Designing an antibody against a Cocleimonas polyhydroxyalkanoic acid system protein

How can an antibody grip a surface rich in charged and polar groups that are already well served by water? This site on a polyhydroxyalkanoic acid system protein from Cocleimonas poses that problem across strands, loops and part of a helix. The binder is an antibody Fv. All structures and outcomes here are computed, and none has been confirmed by experiment.

Target sequence: MDKKQYEMAFSVPEFTKTLRGQFITEEDNFLCNDVSATQWTINTKDGLLDVSIDIEQAPPRVIAMLSLPVLNVGFSFRETSEEQQAKFLKRFFKYFHKGGG

Starting design: VH: DVQLQESGPSLVKPSQTLSLTCSVTGDSISKDYWSWIRKFPGNRLEYMGYVNYSGSTFYNPSLKSRISITRDTSKNQYYLDLNSVTTEDTATYYCANLSRNYWGQGTLVTVSA VL: DIVLTQSPATLSVTPGNSVSLSCRASQSINLNLHWYQQKSHESPRLLIKFAKVLASGIPSRFSGSGSGTDFTLSINSVETEDFGMYFCQQRLTDPRTFGGGTKLEIK

Here is the predicted structure of the unmutated complex.
């Protein structure tokens, strides 16, 4: 299992909504399983991608009077090649892009 | 075309180490995940573990103190070592890449005094 | 470990008839189930991916259904080449596990 960790400026509800938006398309290239409120598994129908996503809300980052969400996001790849991992992460972050990047 | 070929002894004595080689042609083992699976007499299949592109491994907990999976990327081979074998380790051993559906032909290893 | 229970252990069928093989998981695995065929002295052959997706090169007489804990492999109009062992495999959790198999034999 190959695990990668990221910090994202999302709340759990924002993350969940965005994640489901990626996998509700009629193309049905992905099989997404809700394991819990904070964990999902995602596979492709060709069997080349197998990833578990887990999230944890961390204390917000406070700058003056502004409170910004901090979300720890882990990806755990199972029997997934480096090429398939990179392809998945590139697509994933494209969908989770919030302007100003 | 990708091909996987198991090789090694067909007979191993109890308490010894069972050592097998998987030779891979047509694809590089420095990429992806490479597994060992075995089939016991009576047709029960057991997933044993893998080695991946970074050299990281997973071992079935039922075997974890006895199993080692390693690789040699310069030879494009990966290996199974199973320590302290008993007659219960008699099985046909397969090397495989499950996600790409590549399988070796299998090799029968008998553990007998 | 997730236990997969296959039934029946042996299924006798006359070529041309249709059959269904059962696989039941000890807990929900959603669609994370593969079906394999294995004939004597051969390596396993992948038939069905993710409960329902026909693998490349597999005849359309094979199909899969089910989700969660109850899964079925169906063979419409069994041919003589279909006799052998059939195994289900779960891939939701490690270690991946296999069912005990169903032997499909000529009646």
């Amino acid at each position: 299992m190959d695990k990668k960790q990221y910090e994202m400026a999302f709340s759990v509800p924002e993350f969940t909504k965005t994640l489901r938006g990626q996998f509700i398309t009629e193309e049905d290239n992905f099989l997404c399983n809700d394991v819990s409120a904070t964990q999902w598994t995602i596979n492709t129908k060709d069997g080349l991608l197998d990833v578990s996503i887990d999230i944890e809300q961390a204390p917000p980052r406070v700058i003056a009077m502004l409170s910004l969400p901090v979300l720890n996001v882990g990806f755990s790849f199972r029997e997934t090649s480096e090429e398939q991992q990179a392809k998945f992460l590139k697509r994933f972050f494209k969908y989770f892009h919030k302007g100003g990047g | 075309d990708v091909q996987l070929q198991e090789s090694g002894p067909s007979l191993v004595k109890p308490s010894q180490t069972l050592s097998l080689t998987c030779s891979v042609t047509g694809d590089s083992i420095s990429k992806d995940y490479w597994s060992w699976i075995r089939k016991f007499p009576g047709n029960r299949l057991e997933y044993m573990g893998y080695v991946n592109y970074s050299g990281s491994t997973f071992y079935n907990p039922s075997l974890k103190s006895r199993i080692s999976i390693t690789r040699d990327t310069s030879k494009n081979q990966y290996y199974l070592d199973l320590n302290s074998v008993t007659t219960e380790d008699t099985a046909t051993y397969y090397c495989a890449n499950l996600s790409r559906n590549y399988w070796g032909q299998g090799t029968l290893v008998t553990v007998s005094a | 470990d997730i236990v997969l229970t296959q039934s029946p252990a042996t299924l006798s069928v006359t070529p041309g008839n249709s059959v269904s093989l059962s696989c039941r998981a000890s807990q929900s695995i959603n669609l994370n189930l593969h079906w394999y065929q294995q004939k004597s002295h051969e390596s396993p052959r992948l038939l069905i991916k993710f409960a329902k997706v026909l693998a490349s090169g597999i005849p359309s007489r094979f199909s899969g259904s089910g989700s969660g804990t109850d899964f079925t492999l169906s063979i419409n109009s069994v041919e003589t080449e279909d006799f052998g062992m059939y195994f289900c495999q779960q891939r939701l959790t490690d270690p991946r596990t296999f069912g005990g198999g169903t032997k499909l034999e000529i009646k």

Residues are numbered sequentially along each chain, not by an antibody numbering scheme. Each variant adds one mutation to the current lead, which at first is the starting design.

1. How does the heavy-chain Y33E variant compare with the current lead in affinity? It is predicted to fall short and is set aside. The CDR-H1 tyrosine rests against target E79 and T80, whereas the glutamate variant cannot be placed reliably. Losing a ring and bringing negative charge near target E79 are both plausible causes.

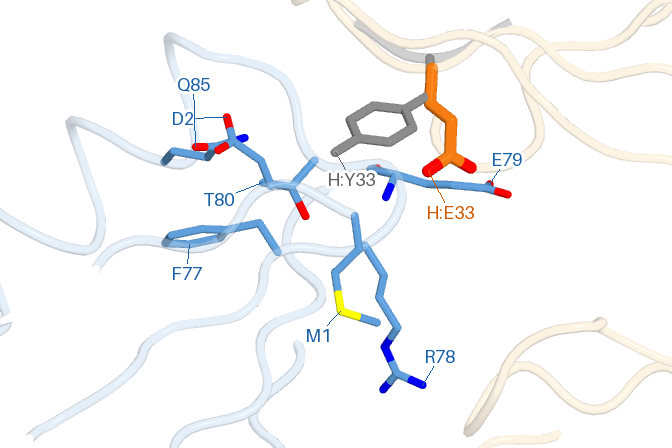
Heavy-chain Y33E is laid onto the earlier design's pose near target E79 and T80, with the old side chain gray, the new one orange and target residues blue. These views use one predicted model apiece and draw its polar contacts as dashes; the text follows the consensus of the predictions, so the two can differ.

2. Should the heavy-chain D32F variant bind worse than the current lead? Yes, it is expected to bind worse and is dropped. This CDR-H1 aspartate touches target S81. With phenylalanine, the binding arrangement becomes uncertain, so no new contacts can be assigned. A large nonpolar ring may be a poor neighbour for the small, polar serine.

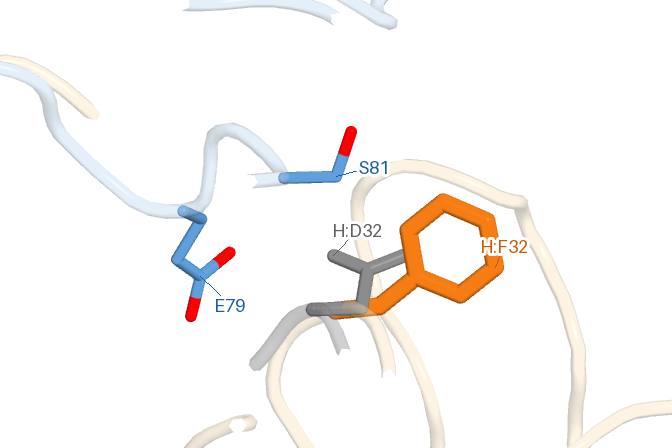
Heavy-chain D32F is shown with target E79 and S81.

3. What effect does heavy-chain D32Y have on binding? Predicted binding suffers, and the aspartate stays. Tyrosine offers a hydroxyl that could in principle pair with target S81, yet again no dependable pose emerges. The two results suggest that ring bulk, or loss of the carboxylate, is the difficulty here.

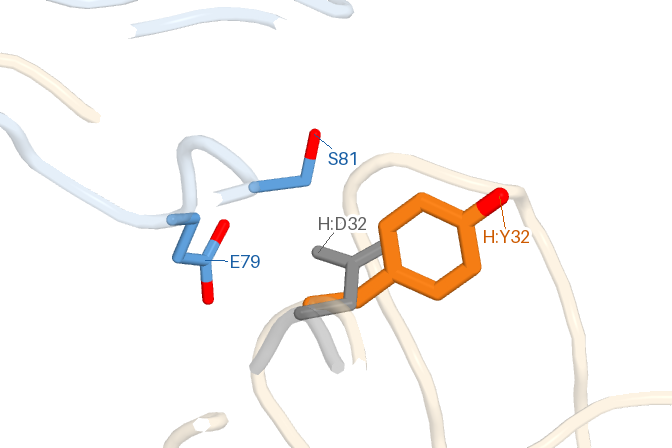
Heavy-chain D32Y is shown with target E79 and S81.

4. Does the heavy-chain Y33W variant retain less affinity than the current lead? No, it is predicted to hold more and becomes the current lead. Tryptophan keeps tyrosine's contacts with target E79 and T80, extends to M1, D2, F77 and R78, and hydrogen-bonds to the T80 backbone. Heavy-chain K31 also gains a backbone-to-backbone hydrogen bond with target E82, and heavy-chain S99 bonds to the target E79 backbone. The broader indole ring probably seats this whole region more snugly.

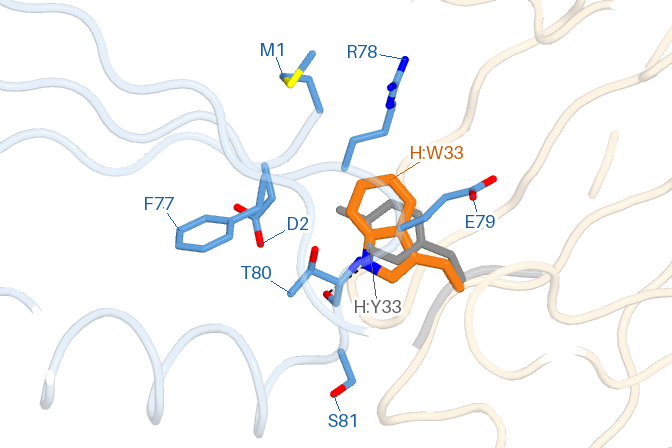
Heavy-chain Y33W is shown with target M1, D2 and F77 through S81.

5. How does the light-chain F50W variant compare with the current lead? Its predicted affinity matches closely, so phenylalanine stays. In CDR-L2, either ring lies against target L31 and N43. Tryptophan trades contact with target K45 and G47 for contact with D50 and a hydrogen bond to the T44 backbone, while heavy-chain W33 loses touch with target R78. The gains and losses appear to cancel.

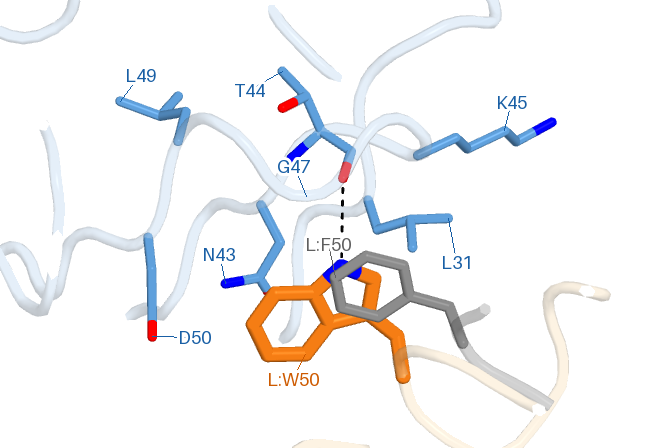
Light-chain F50W is shown with target L31, N43, T44, K45, G47 and D50.

6. Should the heavy-chain Y53R variant bind worse than the current lead? Yes, its modelled binding is weaker, and it is not kept. The CDR-H2 tyrosine hydrogen-bonds to target D2 and Q85 and leans on E82 and Q85. Arginine forms salt bridges with target D2 and E82 but gives up Q85. Heavy-chain Y50 loses its bond to the target M1 backbone, and light-chain R91 ends up near the similarly charged target R78. The new charge pairs apparently cannot make up for the ring's fit.

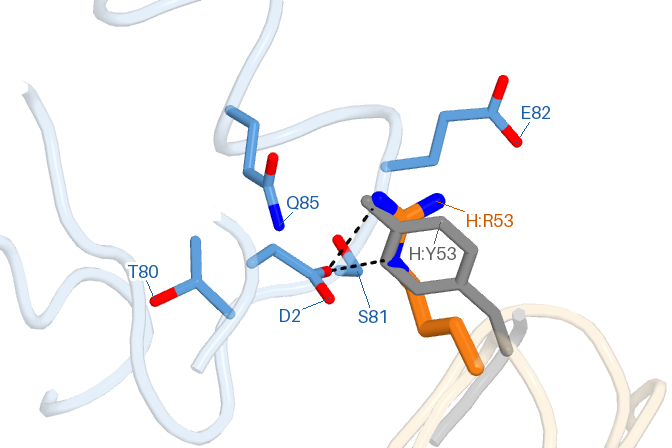
Heavy-chain Y53R is shown with target D2, S81, E82 and Q85.

7. What does light-chain V53K do to binding? The predicted effect is unfavourable, so valine remains. Both residues touch target K45 from CDR-L2, and the contacts alone do not explain the decline. Repulsion between the two lysines is a reasonable guess.

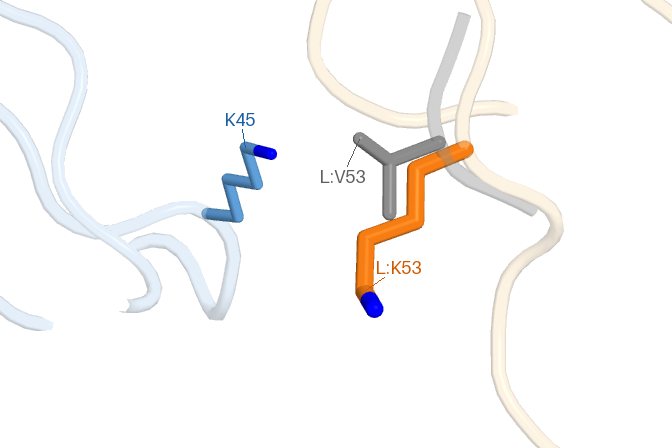
Light-chain V53K is shown with target K45.

8. Does the heavy-chain N52I variant retain less affinity than the current lead? No, its computed affinity is higher, and it takes over as the current lead. The CDR-H2 asparagine has no consistent partner, while isoleucine settles against target D2. Hydrogen bonds appear from heavy-chain Y53 to target K4, light-chain N32 to target D50, and light-chain K49 to the target D46 backbone. Heavy-chain Y47 loses its bond to target E79, and light-chain F50 leaves target L31 and K45. The branched side chain may fill a gap and shift the overall fit.

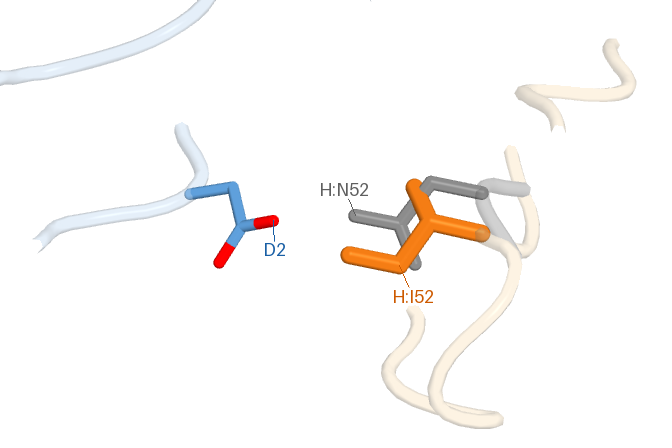
Heavy-chain N52I is shown with target D2.

9. How does the light-chain L92W variant compare with the current lead? It outperforms it in the prediction and is carried forward. The CDR-L3 leucine only grazes target M1, S52 and R78, whereas tryptophan lies against T41 and R78. Light-chain N30 gains hydrogen bonds to target N33 and T41, although heavy-chain L98 loses contact with target E79. A flat indole suits an arginine neighbour and probably covers these strands more fully.

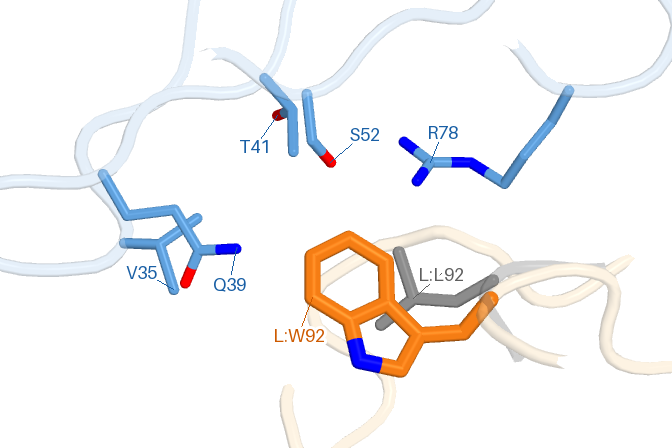
Light-chain L92W is shown with target V35, Q39, T41, S52 and R78.

10. Should the heavy-chain W33Y variant bind worse than the current lead? Yes, it is predicted to bind far worse, and tryptophan stays. The restored tyrosine touches only target E79, without the wider contacts or the bond to the T80 backbone. Heavy-chain I52 and Y53 stop pressing against target D2, and heavy-chain K31 loses its bond to target E82. Light-chain R91 gains a salt bridge to target E79, but the indole's apparent support of its neighbours seems to matter more.

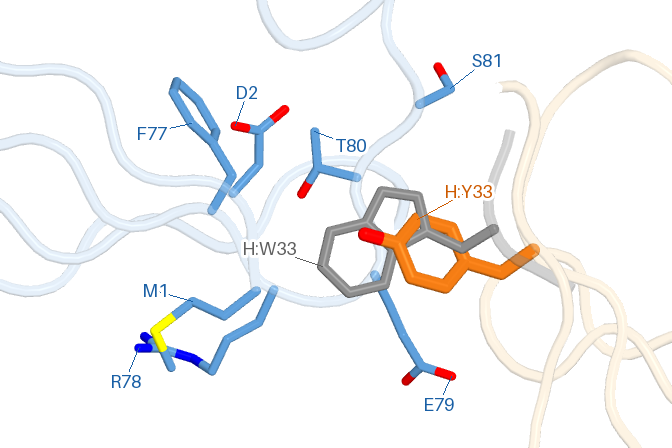
Heavy-chain W33Y is shown with target M1, D2 and F77 through S81.

11. How does heavy-chain Y53Q affect binding? Predicted binding suffers greatly, and the mutation is discarded. Tyrosine now hydrogen-bonds to target D2, K4 and Q85 while resting against D2, E82 and Q85. Glutamine offers only a bond to the target T80 backbone, and heavy-chain W33 loses its side-on contact with target D2 and T80. As with arginine, a flexible polar side chain seems a poor substitute for the ring.

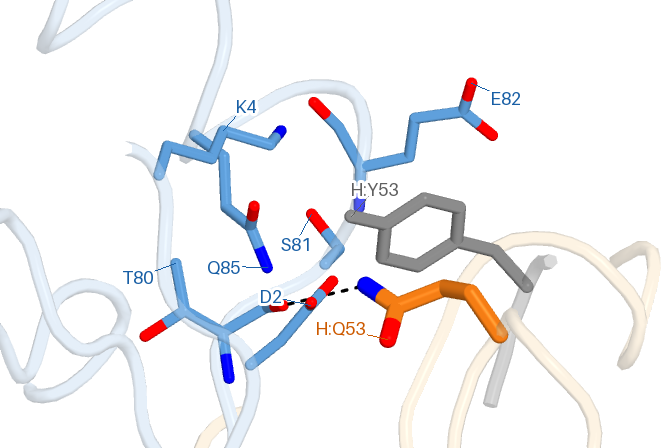
Heavy-chain Y53Q is shown with target D2, K4, T80, E82 and Q85.

12. Does the heavy-chain L98P variant retain less affinity than the current lead? Yes, it is expected to retain much less and is left behind. The CDR-H3 leucine merely brushes target E79, and proline has no lasting contact, so direct contacts explain little. Proline restricts the backbone and may reshape this short loop. Consistent with that, neighbouring heavy-chain S99 loses its bond to the target E79 backbone.

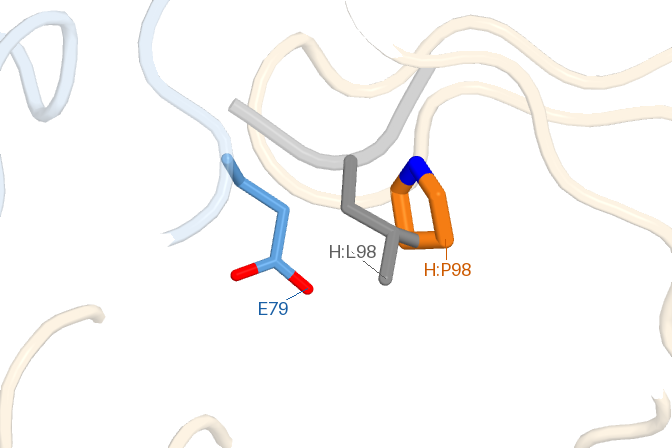
Heavy-chain L98P is shown with target E79.

13. How does the light-chain D94Y variant compare with the current lead? It falls far short in the prediction, so aspartate remains. This CDR-L3 residue hydrogen-bonds to the target M1 backbone. Tyrosine instead lies against target R78 and E79 and bonds to E79, while heavy-chain W33, I52 and Y53 all lose packing against target D2. The new local contacts seem to cost the binder its hold on the target's N-terminal end.

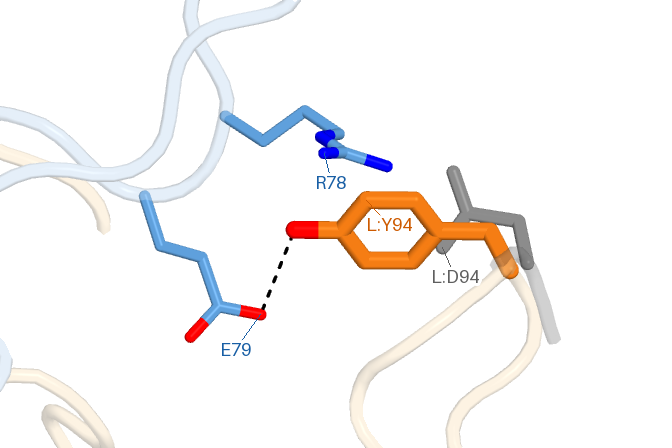
Light-chain D94Y is shown with target R78 and E79, with the old binder laid onto the new pose.

14. Should the light-chain R96Y variant bind worse than the current lead? No, it is predicted to bind about the same, and the current lead stands. The CDR-L3 arginine forms a salt bridge with target E79. Tyrosine replaces this with a hydrogen bond and close contact to the same residue, and light-chain R91 gains a backbone hydrogen bond with target R78. A neutral donor apparently serves about as well as a charged one here.

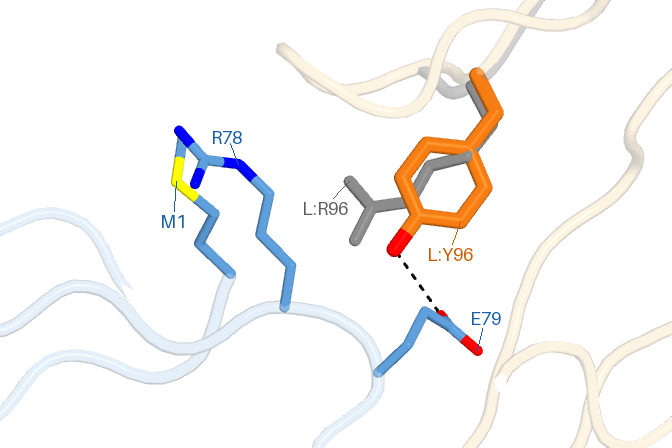
Light-chain R96Y is shown with target M1, R78 and E79.

15. What effect does light-chain V53I have on binding? Modelled binding is essentially unaltered, so valine is kept. Isoleucine preserves the contact with target K45 and also reaches target L31. Like valine it is uncharged, and its extra carbon seems to bury too little surface to matter.

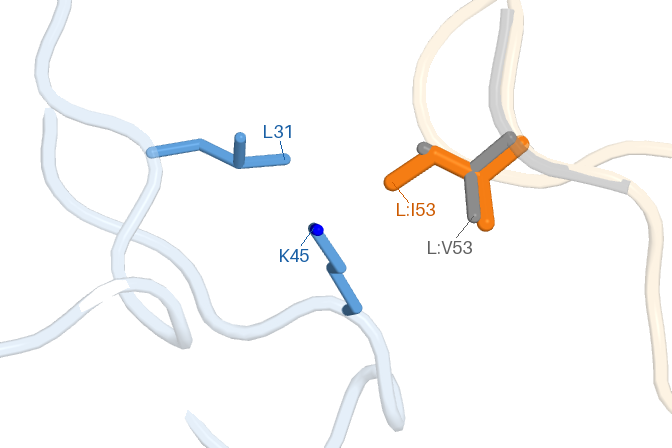
Light-chain V53I is shown with target L31 and K45.

The best design overall carries heavy-chain Y33W and N52I together with light-chain L92W. It has a confidently modelled interface and is predicted to bind far better than the starting design.

Final design: VH: DVQLQESGPSLVKPSQTLSLTCSVTGDSISKDWWSWIRKFPGNRLEYMGYVIYSGSTFYNPSLKSRISITRDTSKNQYYLDLNSVTTEDTATYYCANLSRNYWGQGTLVTVSA VL: DIVLTQSPATLSVTPGNSVSLSCRASQSINLNLHWYQQKSHESPRLLIKFAKVLASGIPSRFSGSGSGTDFTLSINSVETEDFGMYFCQQRWTDPRTFGGGTKLEIK

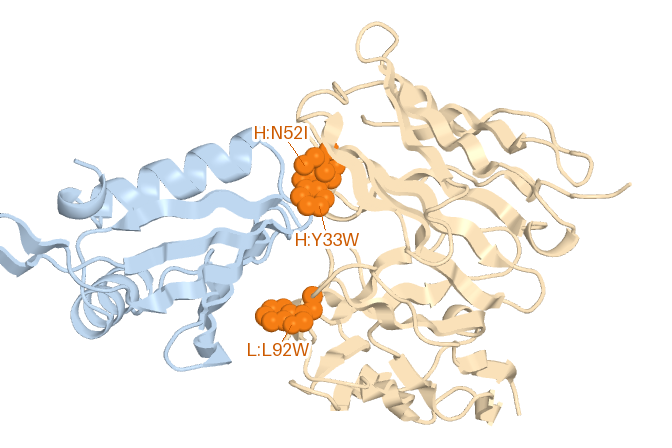
The whole final complex is shown with the target pale blue, the binder pale orange and the side chains that differ from the start as orange spheres.

What does this target want from a binder? The predictions favour broad rings at particular positions, supported by hydrogen bonds. Heavy-chain W33 spans target M1, D2 and F77 through T80. Beside it, nonpolar heavy-chain I52 meets target D2, and heavy-chain Y53 supplies both a ring and a hydroxyl toward target D2, K4, E82 and Q85. Light-chain W92 covers target T41 and R78. Aspartate is preferred to the rings tried at heavy-chain 32, beside target S81, and at light-chain 94, which holds the target M1 backbone.

The predictions leave some freedom in the light chain, accepting phenylalanine or tryptophan at 50, valine or isoleucine at 53, and arginine or tyrosine at 96. They disfavour a smaller ring or an acid at heavy-chain 33, flexible polar replacements for heavy-chain Y53, proline at heavy-chain 98, and lysine facing target K45. Despite the site's many charges, they favour a close fit around the target's N-terminal end and E79 loop over added salt bridges.